# Mutating an antibody Fv against a TIGR03809 family protein

The target was a TIGR03809 family protein from Pseudolabrys taiwanensis.

Target sequence: MVTDPFMAAFSRFSIEASARQWHALAERRVAAYLDMYRSGRWRHYYASQEEFAARMLDVIKVAKAFQQISGGPAPVLPDIQDVFREAA

Starting Fv, with VH and VL each numbered sequentially: VH: QVQLQQPGAELVKPGASVKMSCKASGYTFTDYLMTWVKQRPGQGLEWIGDINPQEGTTNYNEKFKSKATLTVDTSSSTAYMQLRSLTSEDSAVYYCARGFSTGEEDEEIEIYWGQGTSVTVSS VL: DIVLTQSPVSLAVSLGQRATISCRASESVILDGDYLIYWYQQKPGQAPKLLIYRASNLASGIPARFSGSGSRTDFTLTIHPVEADDVATYYCQQEYVSPYTFGGGTKLEIK

Here is the predicted structure of the unmutated complex.
């Protein structure tokens, strides 16, 4: 069965557009975690710095995944070691 | 008993600066962020920024970054906010509030507010 | 900045009845399963007083007739039964990401 080239191209375009929306949302969530770290508010929500860092790393990984799918600019993300170093 | 003591009123001229205090008592000053909030007459609340008294680090609402400067004097358990280049739009009540713990404390949230300083910029 | 839209701007409720105040966020405010929405009560000439934290948790010393609920971007403060002491302006606030913005406020009056 031959796949219609127009339908294949349209489907790929729709996937990329959705990924761009998810990438923007993921970057917003990374910004929220960075803000939480800088303000010290993470201490209110998480029992340990290790727990907070794990959640922030998860959010960063999601943002990188959607950036790769969308083809958008790489997010400005901290190295996890830098985050822990600043907390110390 | 947590208390945040603020002067009641400041009358200032346009173009001048004002530095207002927030004296804390009843808790360990360096264990909590100090937050500042603006409320214009008959209007809503705006978050200005906060300061970590232990580190002296600040986080500002970008809208207020050129207007407000937050400082602390840990020896007197007092937080300060200076407003510069005053205009009539700066006429408001300014609150300090003890924000979130900076240490590993329990998860109960207690937020205490000062009574506010009323700043009037005469035209 | 995250915009919080409160509705109604004012309402009048009979004593003993239910007051319902809405707060709609322009973006997601969820952090690891918790909605970072806070509700404050402010009476004239007084500082705001925290009522509800993280959308649905009653703050220390606040009567159980205050409650909060909501999900995603739509949040509600409920006062039931309304008492005379509840005449005030109510604000929602998000603490998800700075600047930690407030809603425009809702004035509650007794009918």
């Amino acid at each position: 069965m031959v796949t219609d080239p127009f339908m294949a191209a349209f489907s790929r375009f729709s996937i990329e557009a959705s990924a761009r929306q998810w990438h923007a949302l993921a970057e917003r969530r990374v910004a929220a975690y960075l803000d939480m770290y800088r303000s010290g508010r993470w201490r209110h929500y998480y029992a340990s710095q290790e727990e907070f860092a794990a959640r922030m790393l998860d959010v960063i990984k999601v943002a990188k995944a959607f950036q790769q799918i969308s083809g958008g600019p790489a997010p400005v993300l901290p190295d996890i070691q830098d985050v822990f170093r600043e907390a110390a | 008993q947590v208390q945040l003591q603020q002067p009641g009123a400041e009358l200032v001229k346009p173009g001048a600066s004002v530095k207002m205090s927030c004296k804390a008592s009843g808790y360990t000053f360096t264990d909590y962020l100090m937050t500042w909030v603006k409320q214009r007459p008959g209007q809503g609340l705006e978050w200005i920024g906060d300061i970590n008294p232990q580190e002296g680090t600040t986080n500002y609402n970008e809208k207020f970054k050129s207007k407000a400067t937050l400082t602390v004097d840990t020896s007197s358990s007092t937080a300060y906010m200076q407003l510069r280049s005053l205009t009539s739009e700066d006429s408001a009540v300014y609150y300090c509030a003890r924000g979130f713990s900076t240490g590993e404390e329990d998860e109960e949230i207690e937020i205490y507010w000062g009574q506010g300083t009323s700043v009037t910029v005469s035209s | 900045d995250i915009v919080l839209t409160q509705s109604p701007v004012s309402l009048a409720v009979s004593l003993g009845q239910r007051a319902t105040i809405s707060c709609r966020a322009s973006e997601s405010v969820i952090l690891d399963g918790d909605y970072l929405i806070y509700w404050y009560q402010q009476k004239p000439g007084q500082a705001p007083k925290l009522l509800i934290y993280r959308a649905s948790n009653l703050a220390s010393g606040i009567p159980a007739r205050f409650s909060g609920s909501g999900s995603r971007t739509d949040f509600t403060l409920t006062i039931h039964p309304v008492e005379a002491d509840d005449v005030a302006t109510y604000y929602c606030q998000q603490e998800y990401v700075s600047p930690y913005t407030f809603g425009g406020g809702t004035k509650l009056e007794i009918k």

Every structure and every effect on binding described here was predicted by computer, and none was measured.

## VL Glu27Asn + VL Asp32Trp

Introduced into the binder, VL Glu27Asn + VL Asp32Trp compromised the predicted affinity. The pair removed two negative charges from CDR-L1 and added a bulky indole ring. Neither the starting Fv nor the variant could be placed reliably on the target, so contacts could not explain the loss. The starting Fv remained the parent sequence.

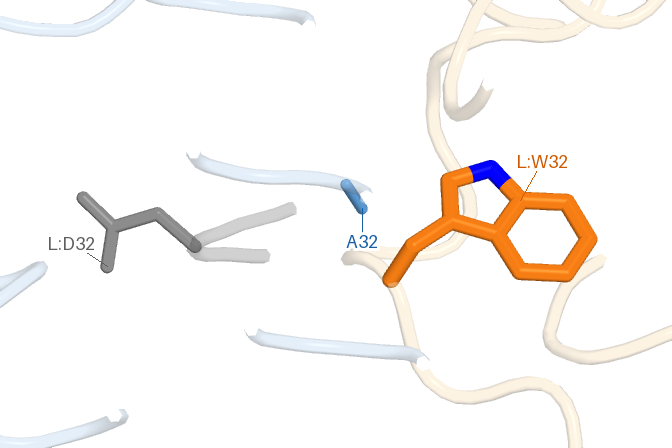
VL Asp32Trp near target Ala32, with the old binder laid onto the new pose, the old side chain in gray, the new one in orange and the target in blue. In every panel, a dashed line is a polar contact in that particular model; the text follows the consensus of the predictions, so the two can differ.

## VL Tyr96Phe

Given VL Tyr96Phe, the model expected improved binding. The Fv now took up a defined position, with this CDR-L3 ring against target Arg28, Arg29 and Ala32. Losing the hydroxyl may have helped the ring settle on the alanine methyl and the aliphatic stems of the arginines. This variant became the parent sequence.

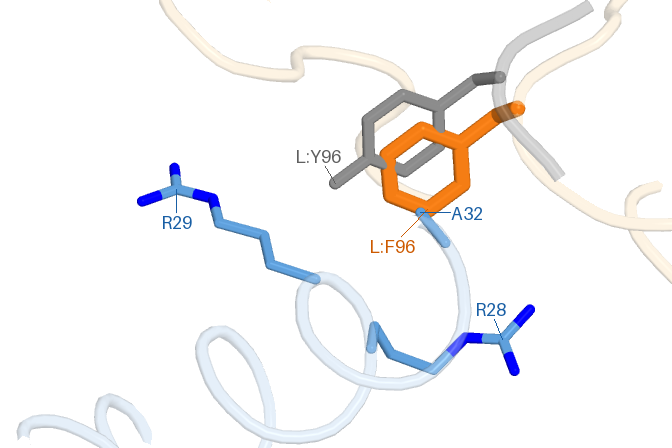
VL Tyr96Phe with target Arg28, Arg29 and Ala32.

## VL Asp32Lys

The predicted effect of VL Asp32Lys on affinity was strongly detrimental. In the parent sequence, this CDR-L1 aspartate formed a hydrogen bond to target Tyr46 and a salt bridge with target Arg55. With lysine, no dependable binding mode remained, plausibly because a positive charge now faced the arginine. The aspartate was kept.

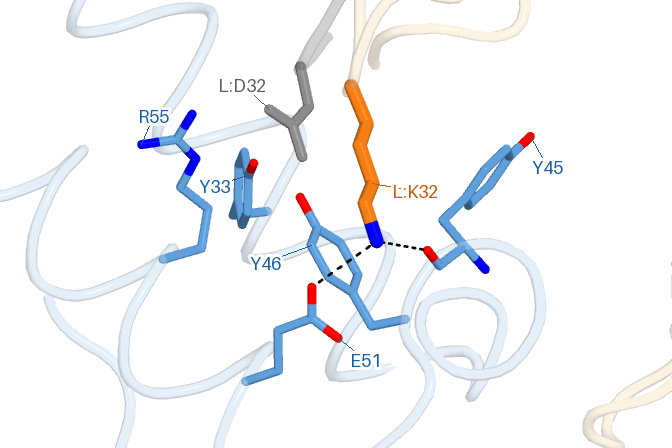
VL Asp32Lys among target Tyr33, Tyr45, Tyr46, Glu51 and Arg55.

## VL Phe96Ile + VL Tyr100Phe

Together, VL Phe96Ile + VL Tyr100Phe gave a severely compromised computed affinity. In CDR-L3, VL Phe96 had rested on target Arg28, Arg29 and Ala32, while VL Tyr100 lay against target Asp35 and Arg41 and hydrogen-bonded to both. The variant had no reliable placement and was discarded. Loss of the flat ring, the hydroxyl or both could have been responsible.

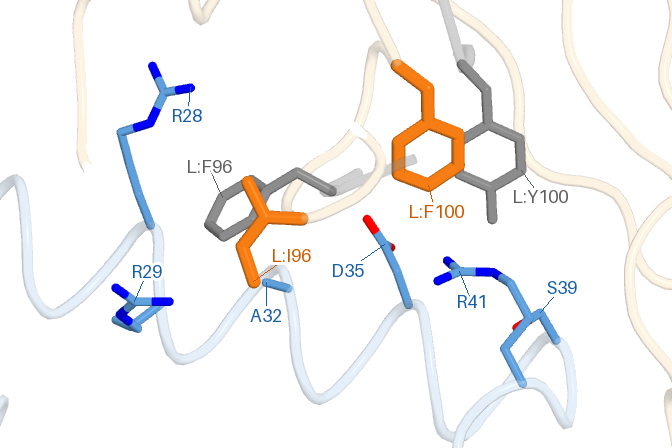
VL Phe96Ile + VL Tyr100Phe with target Arg28, Arg29, Ala32, Asp35 and Arg41.

## VL Val97Asp

With VL Val97Asp, binding was expected to be greatly diminished. This CDR-L3 valine had covered target Ala31 and Ala32, and without it the structure of the complex became uncertain. Burying a carboxylate against methyl groups strips away its water and offers no polar partner, which probably contributed. The parent sequence was unchanged.

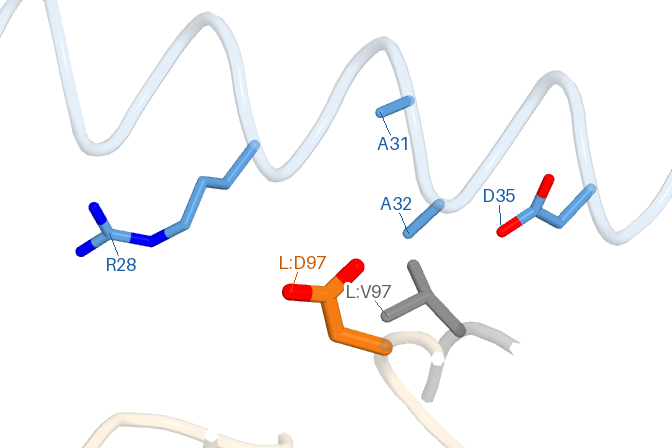
VL Val97Asp beside target Arg28, Ala31, Ala32 and Asp35.

## VL Glu95Tyr

The modelled effect of VL Glu95Tyr was highly detrimental to affinity. This CDR-L3 residue had hydrogen-bonded through its backbone to target Arg41. Tyrosine has the same backbone, yet the variant could not be positioned with confidence and was dropped. The ring may have crowded the site, or the negative charge near the arginine may have mattered.

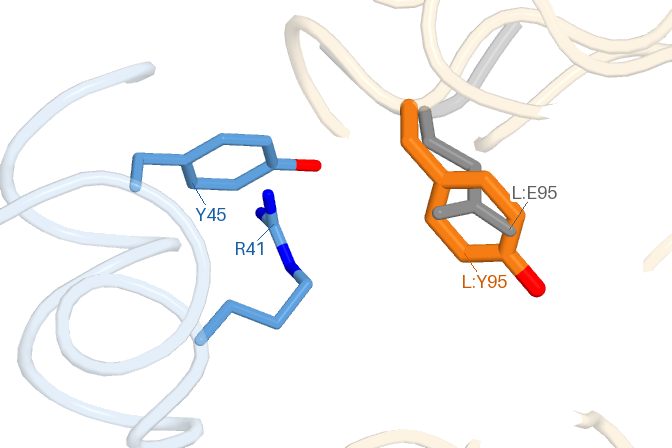
VL Glu95Tyr with target Arg41 and Tyr45.

## VH Thr102Pro + VL Tyr100Asp

Built into the Fv, VH Thr102Pro + VL Tyr100Asp sharply lowered the predicted affinity. VH Thr102 in CDR-H3 had only grazed target Arg43 and His44, whereas VL Tyr100 had supplied packing and hydrogen bonds to target Asp35 and Arg41. No convincing complex remained, and neither mutation was kept. The short aspartate may have been repelled by target Asp35, although proline could also have distorted CDR-H3.

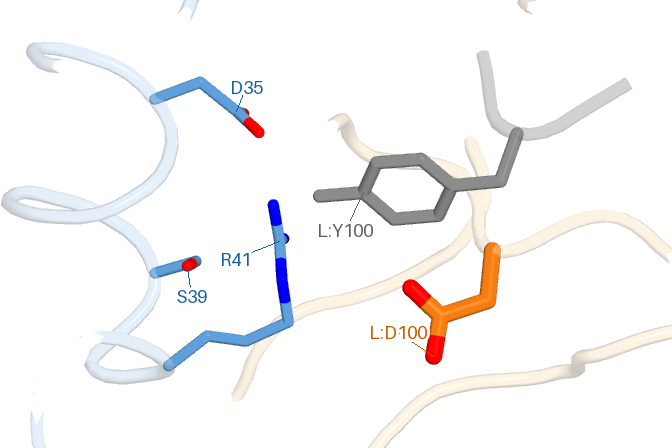
VL Tyr100Asp with target Asp35, Ser39 and Arg41.

## VH Glu104Ile + VH Glu105Pro

Given VH Glu104Ile + VH Glu105Pro, the model anticipated better binding. Neither CDR-H3 glutamate had made a lasting contact. Afterwards, VH Ile104 brushed target Arg43, and VH Pro105 lightly met target Arg43, His44, Tyr46 and Ala47. Such faint contacts explained little, though a stiffer, less acidic loop may have helped. Both mutations entered the parent sequence, their separate contributions unknown.

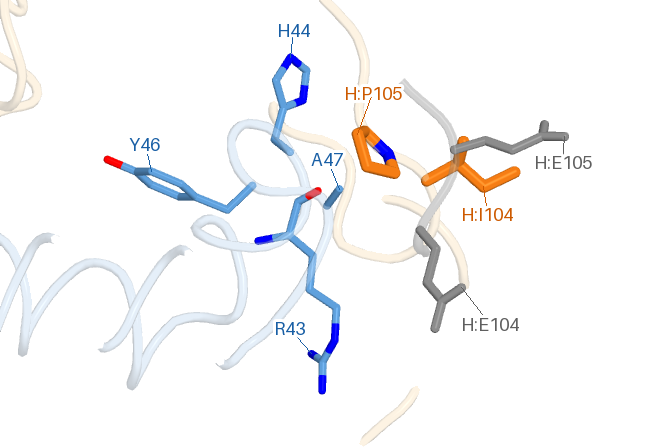
VH Glu104Ile + VH Glu105Pro near target Arg43, His44, Tyr46 and Ala47.

## VL Phe96Ser

The computed effect of VL Phe96Ser on affinity was severely detrimental. Phenylalanine had spanned target Arg28, Arg29 and Ala32, and with serine the Fv lost its defined orientation. A small polar side chain presumably could not cover this stretch of helix as a broad nonpolar ring did. Phenylalanine stayed.

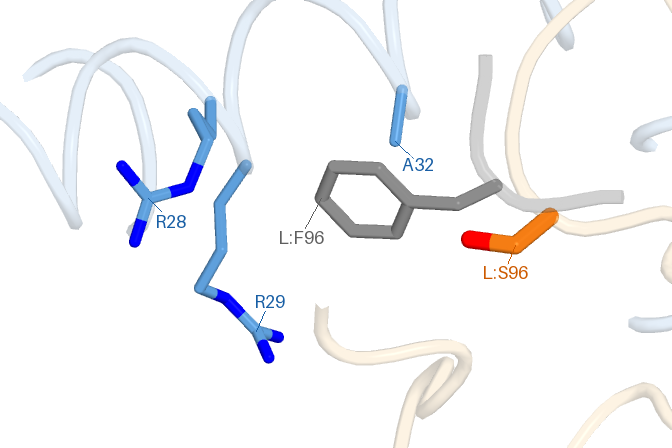
VL Phe96Ser beside target Arg28, Arg29 and Ala32.

## VH Pro105Ile + VL Leu31Val

Placed in the binder, VH Pro105Ile + VL Leu31Val left the predicted affinity badly compromised. VH Ile105 packed against target Arg43 and Ala47, which proline had only skimmed. In CDR-L1, VL Leu31 had contacted target Arg29, Ala32 and Tyr33, but the shorter valine met Tyr33 and Met36. Elsewhere, VL Val97 gained contact with target Ala31, and VL Asp32 stopped packing against target Arg55.

The new contacts apparently did not offset an altered CDR-L1 fit or the loss of proline's rigidity. The variant was set aside.

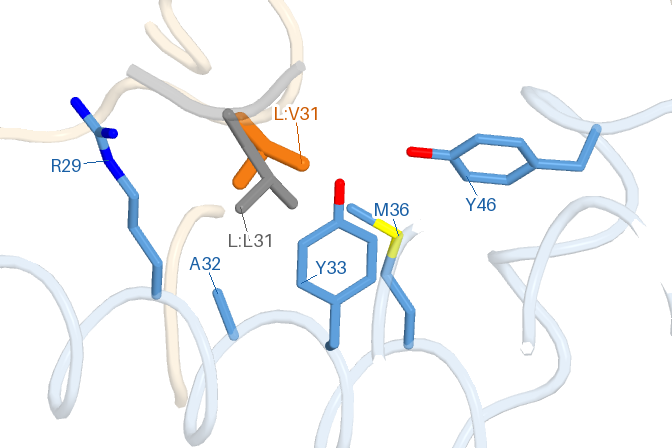
VL Leu31Val among target Arg29, Ala32, Tyr33, Met36 and Tyr46.

## VH Glu55Tyr + VL Asp32Lys

For VH Glu55Tyr + VL Asp32Lys, the model expected much weaker binding. VH position 55 in CDR-H2 made no persistent contact before or after. VL Asp32 had hydrogen-bonded to target Tyr46 and leaned on target Arg55. Lysine instead formed a salt bridge with target Glu51, bonded to the backbone of target Tyr45 and lay against Tyr46.

The change spread. VH Pro105 gained packing on target Arg43, and VL Ile30 a backbone hydrogen bond to target Arg29. VL Leu31 left target Arg29 and Ala32 for Tyr45, and VH Ile109 lost target His44. The new salt bridge seemed to come at the expense of the surrounding fit, and the pair was not adopted.

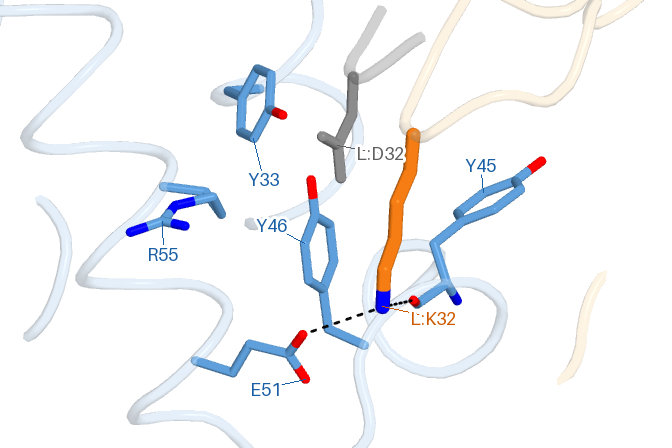
VL Asp32Lys with target Tyr33, Tyr45, Tyr46, Glu51 and Arg55.

## VH Ser101Ala + VL Glu95Asp

The predicted effect of VH Ser101Ala + VL Glu95Asp on affinity was detrimental. In CDR-H3, alanine kept a backbone hydrogen bond to target His44 but lost serine's packing and its backbone-to-backbone bond there. VL Asp95 preserved the backbone bond and salt bridge that glutamate made with target Arg41 in this parent sequence, but lost the packing on Arg41 and a hydrogen bond to target Tyr45. Both conservative trims thus cost contacts, and neither was retained.

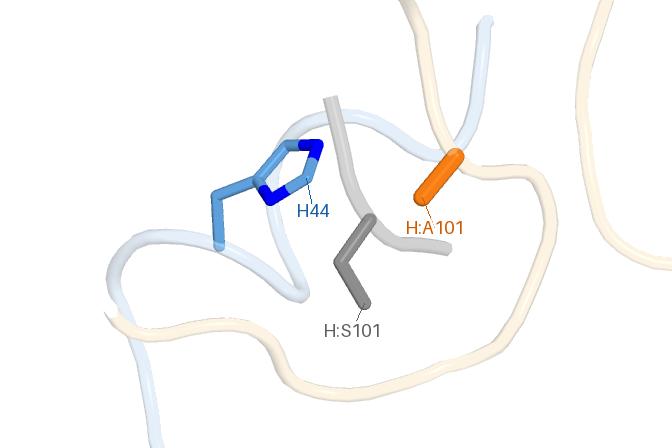
VH Ser101Ala next to target His44.

## VH Thr102Asn + VL Asp32Phe

Once introduced, VH Thr102Asn + VL Asp32Phe gave a far lower modelled affinity. VH Thr102 had by now settled against target Gly40, and VL Asp32 had engaged target Tyr46 and Arg55. The variant yielded no trustworthy complex and was dropped. Phenylalanine could not reproduce the aspartate's hydrogen bond, a likely cost, but the asparagine's share was unresolved.

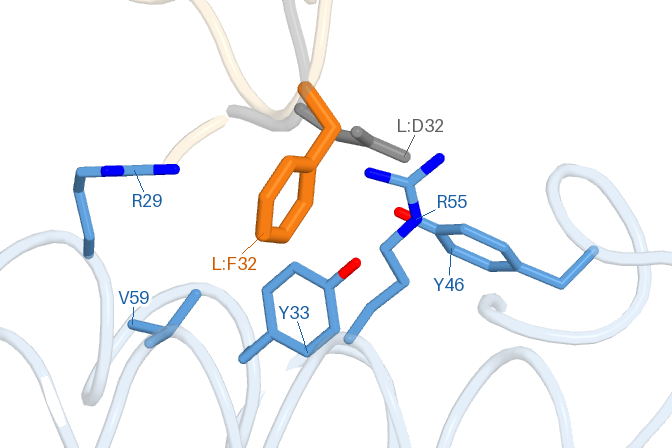
VL Asp32Phe among target Arg29, Tyr33, Tyr46, Arg55 and Val59.

## VH Leu33Asp + VH Ile104Phe

Given VH Leu33Asp + VH Ile104Phe, expected binding was greatly diminished. VH Leu33 in CDR-H1 had glanced off target Ser39 and Arg41, whereas aspartate held no stable contact. VH Phe104, like isoleucine, only brushed target Arg43.

Farther away, VH Asn59 gained target Ser39, VL Leu31 exchanged target Arg29 and Ala32 for Tyr45, and VL Phe96 lost target Arg28. These peripheral mutations may therefore have acted by shifting the whole Fv. The parent sequence stood.

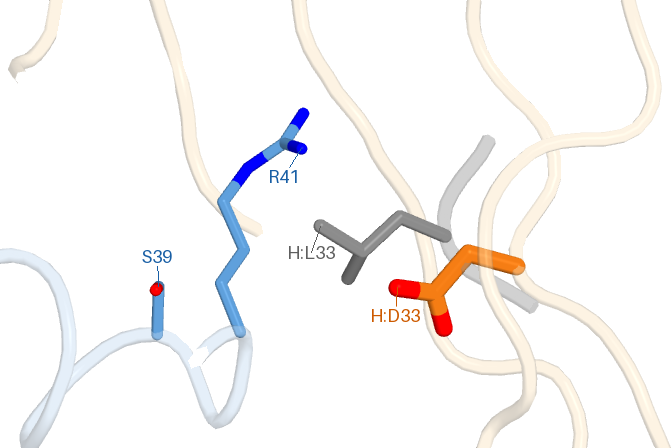
VH Leu33Asp near target Ser39 and Arg41.

## VL Asp32Tyr

The computed effect of VL Asp32Tyr on affinity was strongly detrimental. The aspartate's contacts with target Tyr46 and Arg55 gave way to an ill-defined complex. Tyrosine can form hydrogen bonds too, so the result suggested that this site favored aspartate's small size, its charge or both. The mutation was rejected.

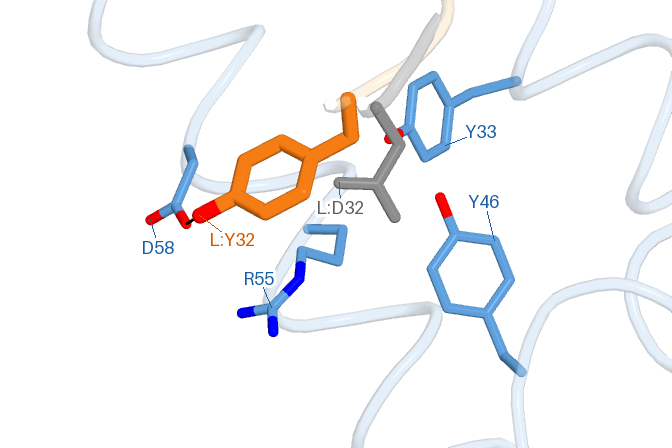
VL Asp32Tyr with target Tyr33, Tyr46, Arg55 and Asp58.

## VL Val97His

Introduced alone, VL Val97His severely compromised the predicted affinity. Valine sat against target Asp35 in this parent sequence. Although histidine can pair with an aspartate, the variant found no reliable placement and was not carried forward. Its polar ring perhaps fitted poorly beside target Ala31 and Ala32.

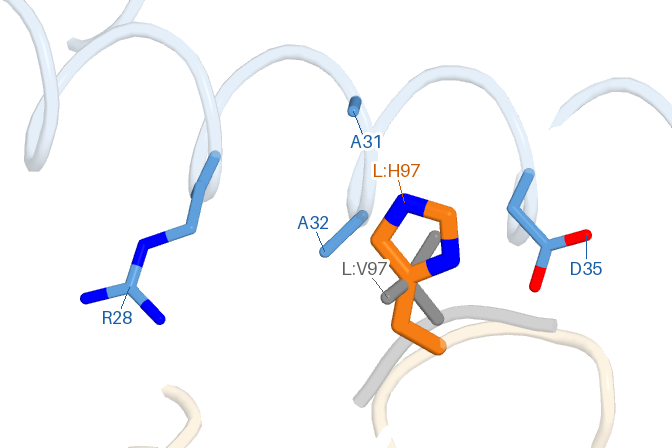
VL Val97His beside target Arg28, Ala31, Ala32 and Asp35.

## VH Glu55Tyr + VL Val97Ile

With VH Glu55Tyr + VL Val97Ile, the model expected improved binding. Where valine had met target Asp35, isoleucine also reached target Arg28, Ala31 and Ala32. VH Tyr55, like the glutamate, made no consistent contact. Fuller nonpolar coverage of the helix was the likelier explanation, although neither mutation was tested alone. Both joined the parent sequence.

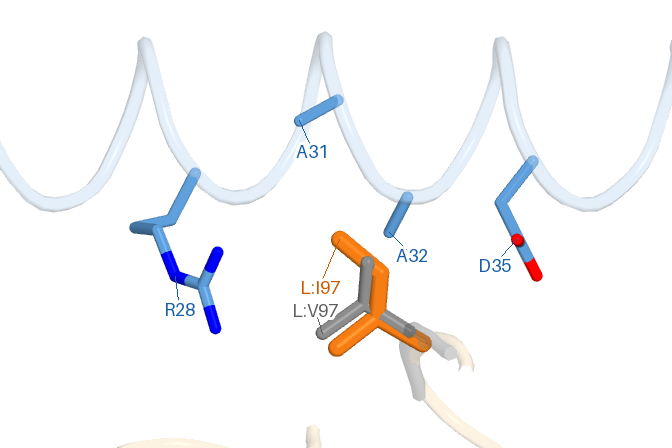
VL Val97Ile with target Arg28, Ala31, Ala32 and Asp35.

## VL Leu31Val + VL Ile97Leu

The predicted effect of VL Leu31Val + VL Ile97Leu on affinity was highly detrimental. VL Val31 again kept target Tyr33 but traded Arg29 and Ala32 for Met36. VL Leu97 held target Ala31 and Asp35 but lost Arg28 and Ala32.

VH Leu33 gained target Arg41 and VL Leu36 gained target Tyr45, while VH Phe100 lost Tyr45 and VH Ser101 lost packing and a backbone hydrogen bond to target His44. Length and branching apparently mattered even among aliphatic residues. The variant was discarded.

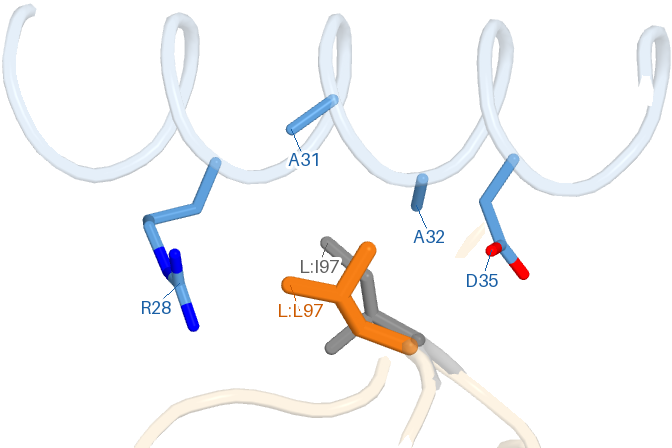
VL Ile97Leu near target Arg28, Ala31, Ala32 and Asp35.

## The resulting Fv

The best design carried VH Glu55Tyr + VH Glu104Ile + VH Glu105Pro + VL Tyr96Phe + VL Val97Ile. Its predicted binding was far better than that of the starting Fv, and its interface was modelled with moderate confidence.

Final sequence: VH: QVQLQQPGAELVKPGASVKMSCKASGYTFTDYLMTWVKQRPGQGLEWIGDINPQYGTTNYNEKFKSKATLTVDTSSSTAYMQLRSLTSEDSAVYYCARGFSTGIPDEEIEIYWGQGTSVTVSS VL: DIVLTQSPVSLAVSLGQRATISCRASESVILDGDYLIYWYQQKPGQAPKLLIYRASNLASGIPARFSGSGSRTDFTLTIHPVEADDVATYYCQQEFISPYTFGGGTKLEIK

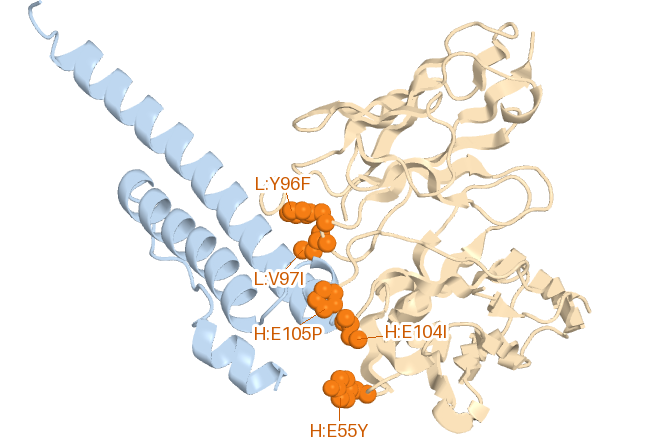
The whole final complex, with the target in pale blue, the binder in pale orange and side chains that differ from the start as orange spheres.

## What the predictions favored against this target

Along the target helix from Arg28 to Asp35, the predictions favored closely fitted nonpolar side chains: leucine at VL 31, phenylalanine at VL 96 and isoleucine at VL 97. Polar replacements at VL 96 or 97 fared much worse, as did paired mutations that included valine at VL 31, isoleucine at VL 96 or leucine at VL 97.

Around that patch lay matched polar partners. VL Glu27 formed a salt bridge with target Arg28, and VL Asp32 engaged target Tyr46 and Arg55. VL Ser98 and VL Tyr100 hydrogen-bonded to target Asp35, while VL Tyr100 and the VL Glu95 backbone held target Arg41. Every variant that replaced VL Asp32, Glu95 or Tyr100 lost predicted affinity.

CDR-H3 covered the target from Gly40 to Tyr45, with packing from VH Phe100, Thr102 and Ile109 and backbone hydrogen bonds from VH Ser101, Asp106 and Glu108 to target His44. VL Tyr38 and VL Arg54 also met target Tyr45. At VH 104 and 105, isoleucine and proline were together preferred to two glutamates.

Above all, the predictions argued against a positive or aromatic residue at VL 32, polar groups against the target's Ala31 and Ala32, and new contacts gained at the cost of pulling VL Leu31 off target Arg29 and Ala32.